Binder mutations against an HTH marR-type domain-containing protein

The target is an HTH marR-type domain-containing protein.

Target sequence: MPTDDDLRFDDGEATPQRLRGQLSRLLGLTAAQTHRVAGDALGAVGAHKDHFISLAALDEFGPLSQAKLSSHTRIYTSDLVAVLARLEQDGYVSRAPDPADKRRNVVTITDRGRTRLTELDGILAVVNERILAPLEQAERAQLFDLLRRIGGSAARA

Starting minibinder: GYEELVELAKKATPDNPEQFEAFLKEAEKTLKEGKKKGMSEKAMLQMIKLHVTLLQDARRAAQ

This is the structural model for those sequences.
Amino acid sequence: MPTDDDLRFDDGEATPQRLRGQLSRLLGLTAAQTHRVAGDALGAVGAHKDHFISLAALDEFGPLSQAKLSSHTRIYTSDLVAVLARLEQDGYVSRAPDPADKRRNVVTITDRGRTRLTELDGILAVVNERILAPLEQAERAQLFDLLRRIGGSAARA
Amino acid sequence: GYEELVELAKKATPDNPEQFEAFLKEAEKTLKEGKKKGMSEKAMLQMIKLHVTLLQDARRAAQ
């Protein structure tokens, strides 16, 4: 598991020149820093990124089985067991038998869950602003476009 | 609480008593309105704290 020392960003003179041009390394170092900042901000209010992701999917797509939630969120169903247990314990989701097939359950976001989603969305919006602060608005739009383009290309490779 | 808002206001508005009072008044209003909507004080304070950190970073970059 990474530590704070393992997540240090370093792309200056201490880094060998051959490595400075390695896109996968630069993206990995950058992603580690953004994950740390977002994780710390959510952790301060007792939350995890998977809580936010799950609530967002349930809010947008309505009641979902655990399997469909896994599909929408790209969170493995085995990991969702703990995520959903925590969200249910805190009153953010409820589980009930599917009216059409009582042998399976659907997960539904509650009103408290929607308020929680709004809280986490607000926190992450400020996190994004802090991460993007070195960039002008046009550069931010370009960054998202460029990342989507290379991410789409890499997925087909 | 109020003491956390005061500390955040001091960080957000160093050496500017008028801006300090304006920040504190707006932050208290934001907390009151958010509580009426069911938002937790802890989450709202975290958002304010992150904004103050952003302001502090911007000041350091301008120096």
């Amino acid at each position: 598991m990474p530590t704070d020392d393992d997540l240090r960003f370093d792309d200056g003179e201490a880094t060998p020149q051959r490595l400075r041009g390695q896109l996968s390394r630069l993206l990995g170092l950058t992603a580690a820093q953004t994950h740390r900042v977002a994780g710390d901000a959510l952790g301060a209010v007792g939350a995890h990124k998977d809580h936010f992701i799950s609530l967002a999917a349930l809010d947008e797509f309505g009641p979902l089985s655990q399997a469909k939630l896994s599909s929408h969120t790209r969170i493995y169903t085995s990991d969702l067991v703990a995520v959903l247990a925590r969200l249910e314990q805190d009153g953010y989701v409820s589980r009930a038998p599917d009216p059409a097939d009582k042998r399976r359950n659907v997960v539904t976001i509650t009103d408290r869950g929607r308020t929680r989603l709004t809280e986490l969305d607000g926190i992450l919006a400020v996190v994004n602003e802090r991460i993007l602060a070195p960039l002008e608005q046009a550069e931010r739009a370009q960054l998202f476009d460029l990342l989507r383009r290379i991410g789409g290309s890499a997925a087909r490779a | 609480g109020y003491e956390e808002l005061v500390e955040l206001a001091k960080k957000a508005t160093p050496d500017n008593p008028e801006q300090f009072e304006a920040f504190l008044k707006e932050a208290e209003k934001t907390l009151k309105e958010g509580k009426k909507k069911g938002m937790s004080e802890k989450a709202m304070l975290q958002m304010i704290k992150l904004h103050v950190t952003l302001l502090q970073d911007a000041r350091r970059a301008a120096q």

All structures and binding outcomes here are computed predictions, and none has been measured.

1. If the binder takes Leu54Met, its complex with the target is predicted to form about as readily. Leu54, on the binder's helix 3, lies against target Glu129 and Arg130. The methionine variant cannot be placed with confidence, so its contacts offer no explanation for the tie. The starting design remains the current lead.

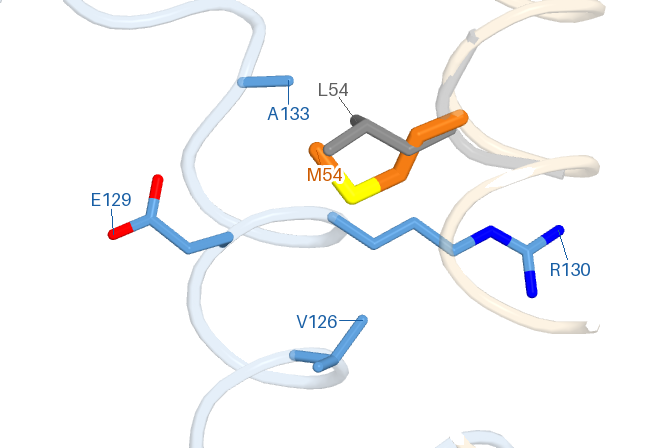
Leu54Met, with the old side chain in gray, the new one in orange, and target Val126, Glu129, Arg130 and Ala133 in blue. These views use one predicted model apiece and draw its polar contacts as dashes; only those that persist from model to model count as bonds in the text.

2. His51Met in the binder is expected to raise affinity for the target. Both side chains reach from helix 3 to target Val126, and in the variant binder Met39 also picks up target Thr118. A flexible, nonpolar methionine probably suits the valine's methyl groups better than a polar imidazole does. This variant becomes the current lead.

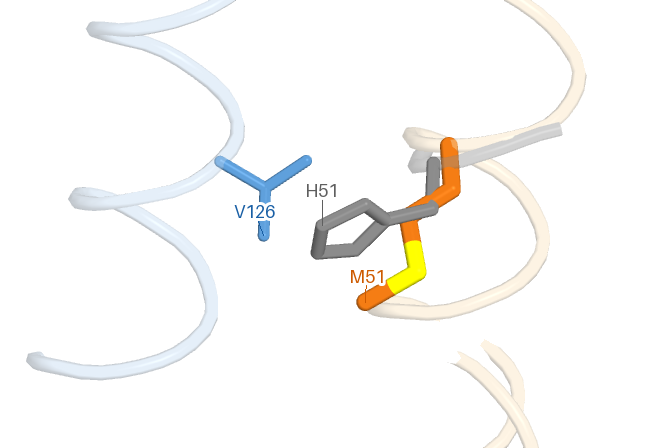
His51Met beside target Val126.

3. Leu50Tyr appears strongly detrimental to predicted binding. In the current lead, Leu50 on helix 3 rests on target Ala41 and Val126, while the variant has no reliable bound position. This small nonpolar patch seems a poor match for a long, rigid ring with a hydroxyl at its tip. Leucine stays.

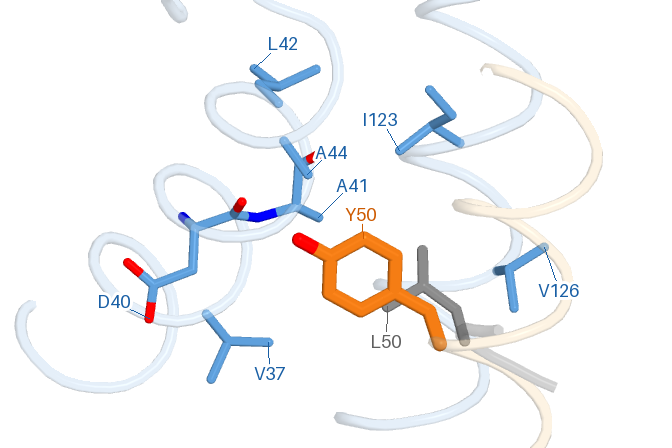
Leu50Tyr laid onto the earlier design's pose, with target Val37, Asp40, Ala41, Leu42, Ala44, Ile123 and Val126.

4. The Leu50Trp variant's computed affinity for the target falls sharply. Again there is no trustworthy complex to compare with leucine's fit against target Ala41 and Val126. Tryptophan offers plenty of nonpolar surface, which suggests that hydrophobicity is not enough here and that shape matters. The current lead is unchanged.

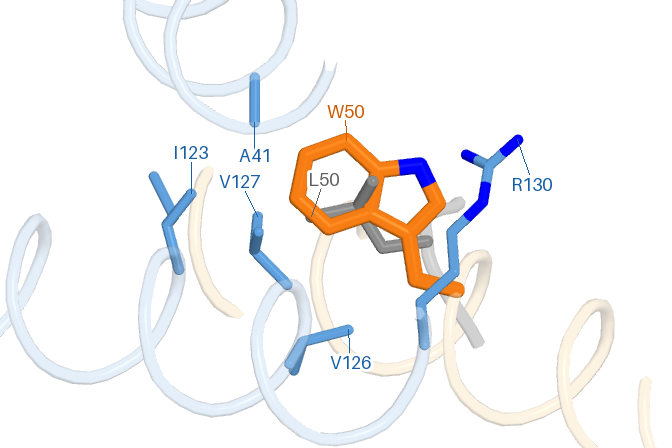
Leu50Trp among target Ala41, Ile123, Val126, Val127 and Arg130.

5. With Ala43Asn in the binder, the complex is predicted to form far less readily. Ala43, early in helix 3, sets its methyl group against target Glu119. The variant's placement is uncertain, but a reasonable reading is that the two helices approach too closely to admit a larger, polar amide. Alanine is kept.

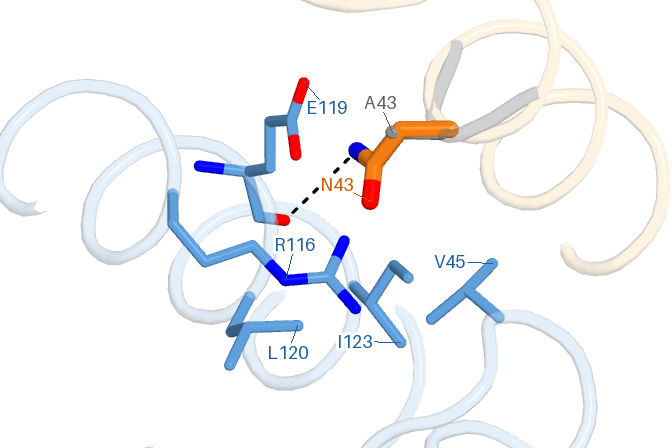
Ala43Asn with target Val45, Arg116, Glu119, Leu120 and Ile123.

6. Met39Ile is expected to lower affinity for the target a great deal. Met39 sits in the binder's loop before helix 3 and lies along target Thr118 and Glu119. The variant gives no dependable structure of the complex. Isoleucine is also nonpolar, but being shorter and branched next to the backbone, it may be unable to follow the same path. The mutation is dropped.

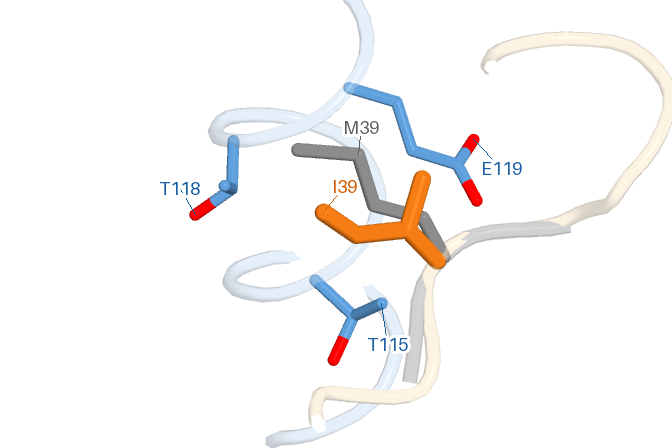
Met39Ile near target Thr115, Thr118 and Glu119.

7. Ala43Ser appears detrimental to modelled binding, though less so than asparagine. Serine keeps alanine's contact with target Glu119 and adds a hydrogen bond to it. That bond may not repay the cost of taking water away from a hydroxyl and a carboxylate in a tight space. The current lead keeps Ala43.

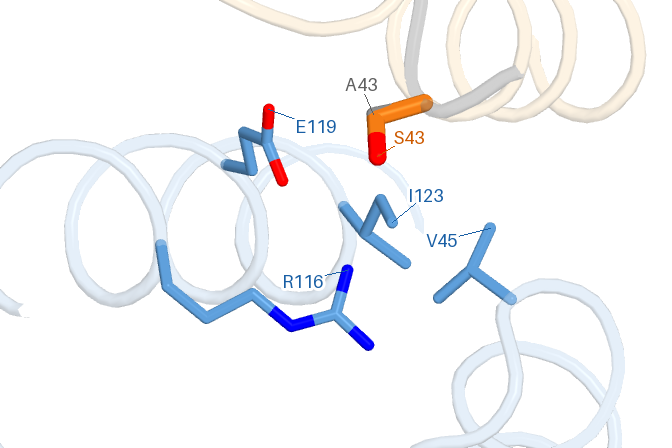
Ala43Ser with target Val45, Arg116, Glu119 and Ile123.

8. The Lys37Thr variant's predicted affinity decreases. Lys37, on the binder's helix 2, only grazes target Thr115 and Thr118, and threonine just brushes Thr115. Such faint contacts hardly explain the loss. The missing positive charge could matter near an acidic part of the target, as could threonine's lower helix propensity. Lysine stays.

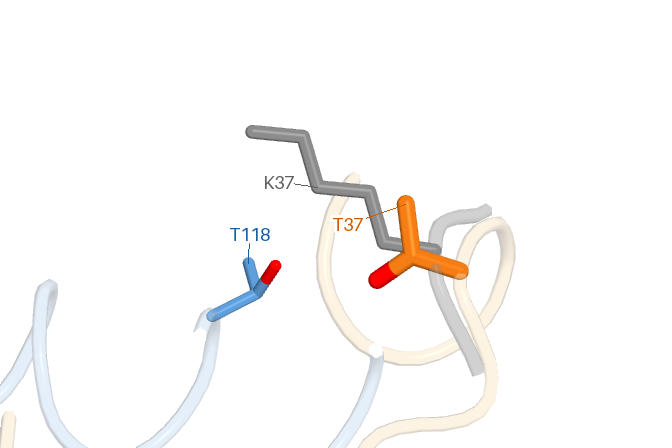
Lys37Thr alongside target Thr118.

9. If the binder carries Met39Phe, the complex is expected to form less readily. The ring retains methionine's contacts with target Thr118 and Glu119 and extends to Thr115, but binder Met47 loses its packing against target Ile123. Accommodating a rigid ring in the loop may disturb the seating of helix 3, trading a central contact for a peripheral one. The current lead stands.

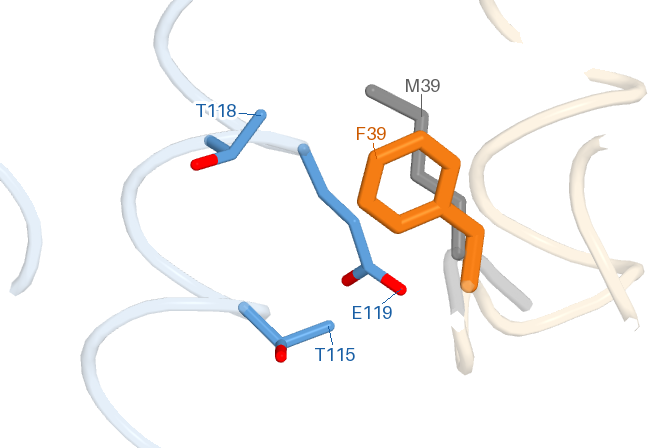
Met39Phe near target Thr115, Thr118 and Glu119.

10. Gln46Phe in the binder is expected to lower affinity steeply. Gln46, on helix 3, hydrogen bonds to the backbone of target Ala41 and nestles against target Val45 and Ile123. Phenylalanine cannot make that bond, though its bulk between the target helices may be the greater problem. The variant's binding position is unresolved, so this is only an inference. Glutamine is retained.

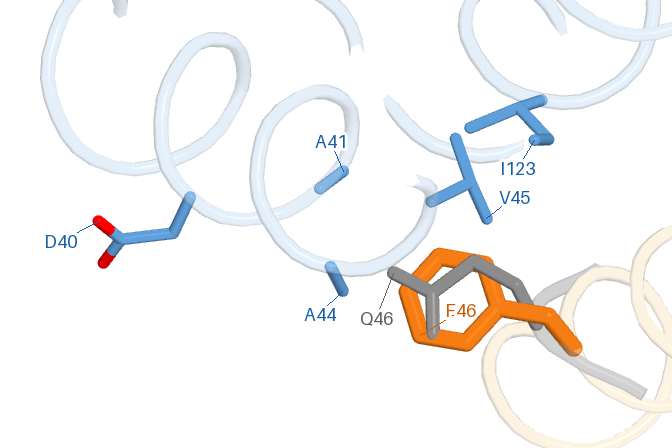
Gln46Phe among target Asp40, Ala41, Ala44, Val45 and Ile123.

11. Leu50Met appears severely detrimental to computed binding. Leucine's packing on target Ala41 and Val126 gives way to a complex too uncertain to interpret. Methionine is nonpolar and close to leucine in volume, so bulk alone cannot account for the losses at this position. The patch seems to favor leucine's compact, forked shape, and the current lead keeps it.

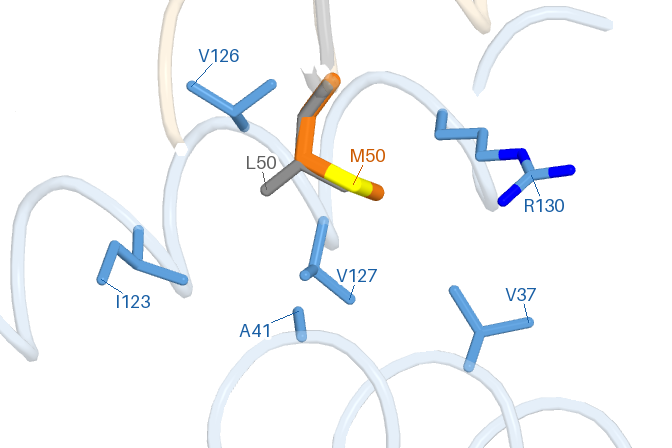
Leu50Met among target Val37, Ala41, Ile123, Val126, Val127 and Arg130.

12. The Thr53Asp variant's predicted affinity for the target increases. Thr53, on the binder's helix 3, simply leans on target Arg130, whereas aspartate keeps that contact and forms a salt bridge with it. Binder Leu50 also gains target Val127. Binder Asp57, a turn along the helix, already pairs with this arginine, whose broad guanidinium group can engage neighboring carboxylates together. Better charge matching is the likely source of the gain, and this becomes the current lead, with Met51 and Asp53.

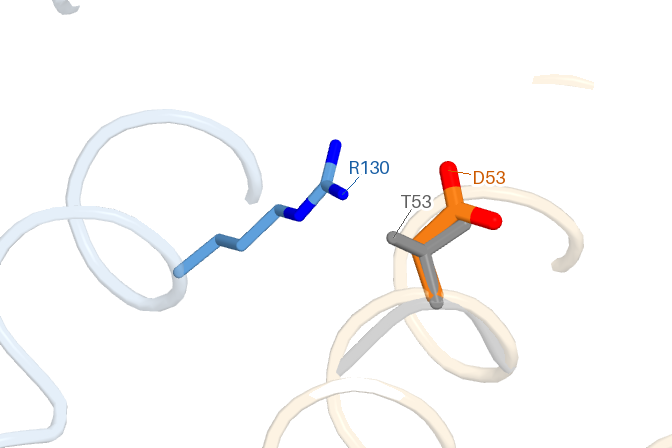
Thr53Asp beside target Arg130.

13. If the binder undergoes Met51His, restoring the starting residue, the complex is predicted to form far less readily. Histidine still touches target Val126, but binder Met39 loses target Thr118 and binder Leu50 loses target Val127. Taken with round 2, this suggests that position 51 affects how the wider binding face settles, even when its own partner stays the same. Met51 is carried forward.

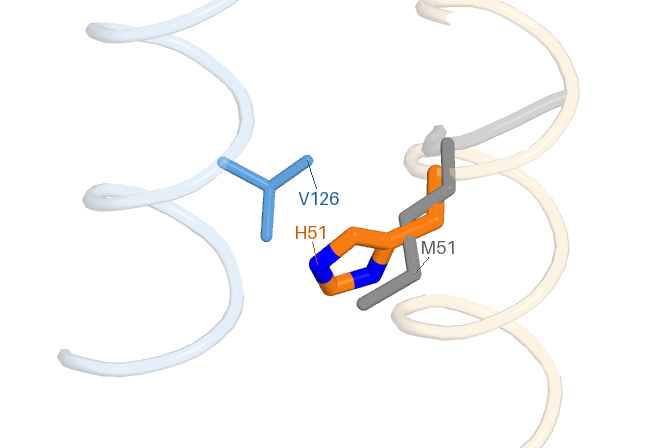
Met51His beside target Val126.

14. Met39Arg is expected to lower affinity for the target. Arginine preserves the loop's packing on target Thr118 and Glu119 and hydrogen bonds to both the backbone and side chain of Thr118. Binder Gln46 also gains packing on target Ala41. The contacts alone do not explain the decline; partly burying a charged group may cost more than these bonds return. Methionine stays.

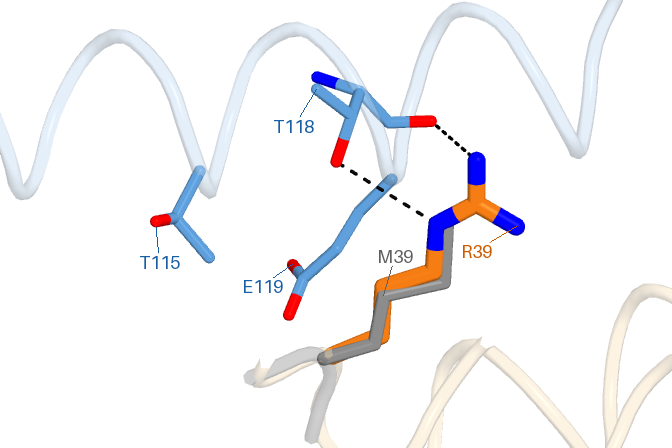
Met39Arg near target Thr115, Thr118 and Glu119.

15. Leu54Ile appears beneficial to predicted binding. Isoleucine meets target Glu129 and Arg130 just as leucine does, and binder Gln46 now packs against target Ala41. That added contact also appears in round 14, so it does not ensure a gain. Moving the branch nearer the backbone may give a closer fit against the aliphatic stems of these charged target residues. Ile54 joins Met51 and Asp53 in the current lead.

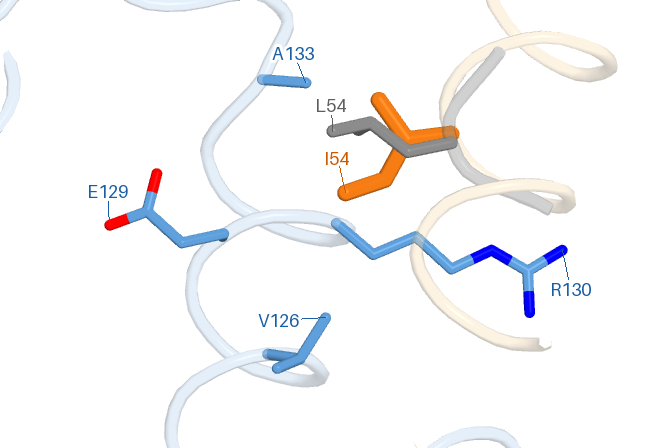
Leu54Ile with target Val126, Glu129, Arg130 and Ala133.

16. The Leu50His variant's modelled affinity drops by a wide margin. In the current lead, Leu50 is surrounded by target Ala41, Ile123, Val126 and Val127, all nonpolar. No convincing bound arrangement emerges for the variant, and a flat, polar imidazole probably matches neither the shape nor the chemistry of this site. Leucine is retained.

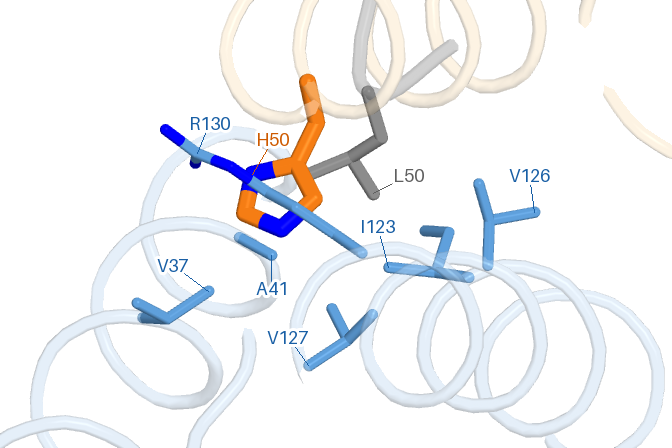
Leu50His laid onto the earlier design's pose, with target Val37, Ala41, Ile123, Val126, Val127 and Arg130.

17. With Gln46Leu in the binder, the complex is expected to form about as readily. Leucine gives up the hydrogen bond to the backbone of target Ala41, but keeps the packing on target Ala41, Val45 and Ile123 and adds Ala44. Extra nonpolar contact seems to offset the lost bond, which supports ring size or shape as the trouble in round 10. The current lead keeps Gln46.

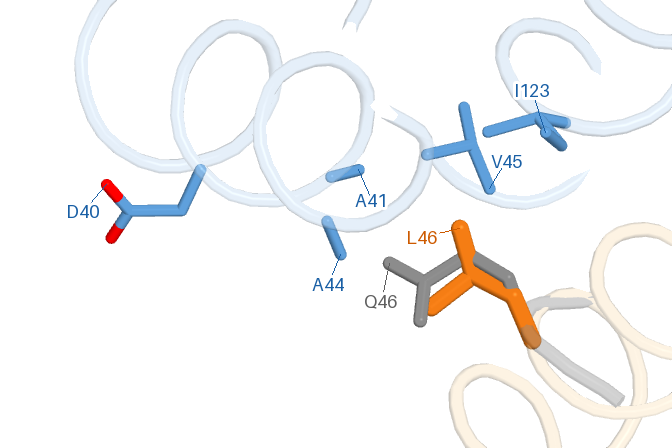
Gln46Leu among target Asp40, Ala41, Ala44, Val45 and Ile123.

18. Ala43Tyr is expected to lower affinity greatly. Tyrosine keeps the contact with target Glu119 and reaches target Ile123, but other interactions open up. Binder Ser40 loses a hydrogen bond to target Glu119, binder Lys42 leaves target Val45, and binder Met51 leaves target Val126. The ring probably wedges the helices apart, consistent with the tight space inferred from asparagine and serine. Alanine stays.

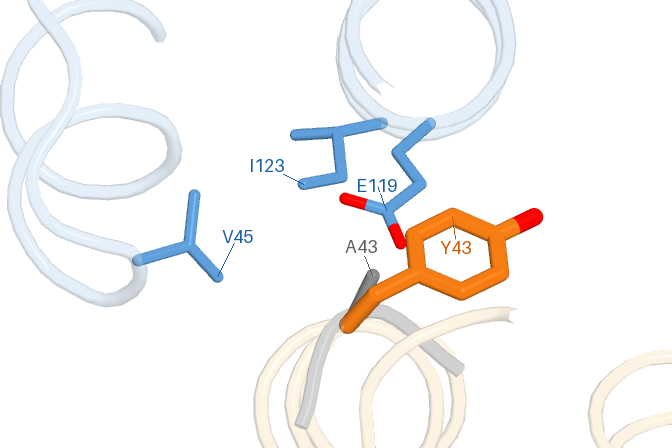
Ala43Tyr with target Val45, Glu119 and Ile123.

19. Asp57Asn appears detrimental to computed binding. Asp57, late in the binder's helix 3, forms a salt bridge with target Arg130, while asparagine makes only glancing contact. Because the side chains are nearly the same shape, the loss points to the charge, which seems to matter even with binder Asp53 present. The mutation is not carried forward.

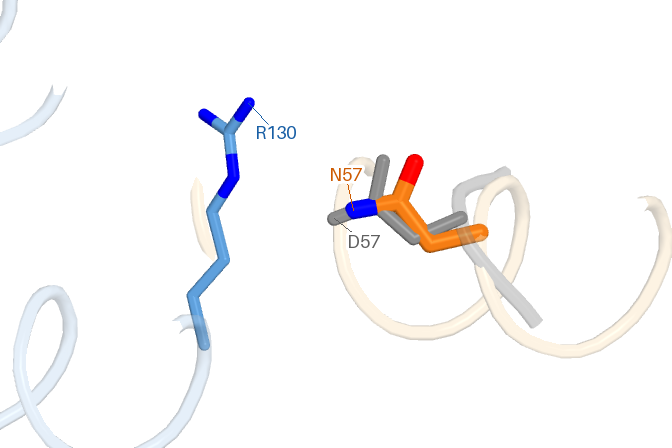
Asp57Asn beside target Arg130.

The best design overall is the lead from round 15. It carries His51Met, Thr53Asp and Leu54Ile, is predicted to bind far better than the starting design, and has a confidently modelled interface.

Final sequence: GYEELVELAKKATPDNPEQFEAFLKEAEKTLKEGKKKGMSEKAMLQMIKLMVDILQDARRAAQ

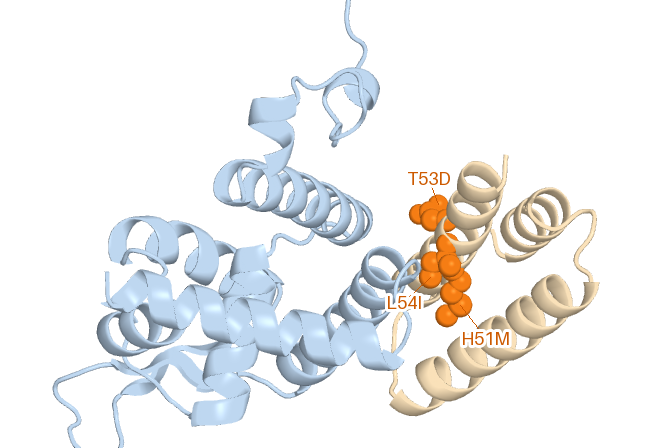
The whole final complex, with the target in pale blue, the binder in pale orange, and the side chains changed by His51Met, Thr53Asp and Leu54Ile as orange spheres.

The predictions favor a binder that lays helix 3 across the target's nonpolar patch with closely fitting aliphatic side chains. Binder Leu50 is central, against target Ala41, Ile123, Val126 and Val127, and tyrosine, tryptophan, histidine and even methionine all fare far worse there. Beside it, binder Met47, never varied, covers target Gly122, Ile123 and Val126, while position 51 does better with methionine than with histidine. Binder position 46 accepts glutamine or leucine, but not phenylalanine.

Toward one end of this patch, the predictions favor a close approach to target Thr118 and Glu119. That means a small alanine at binder position 43 and a flexible, uncharged methionine at 39, with Ser40 hydrogen bonding to the target glutamate and lysine preferred to threonine at 37. At the other end, they favor negative charge around target Arg130, supplied by binder Asp53 and Asp57, with Ile54 packed alongside.

The changes to avoid are aromatic rings at the closely fitted positions, polar replacements at binder positions 39, 43, 50 and 51, and removal of the negative charge facing target Arg130. An added hydrogen bond or local contact often accompanies weaker predicted binding here, so each mutation is best judged by what happens across the whole interface.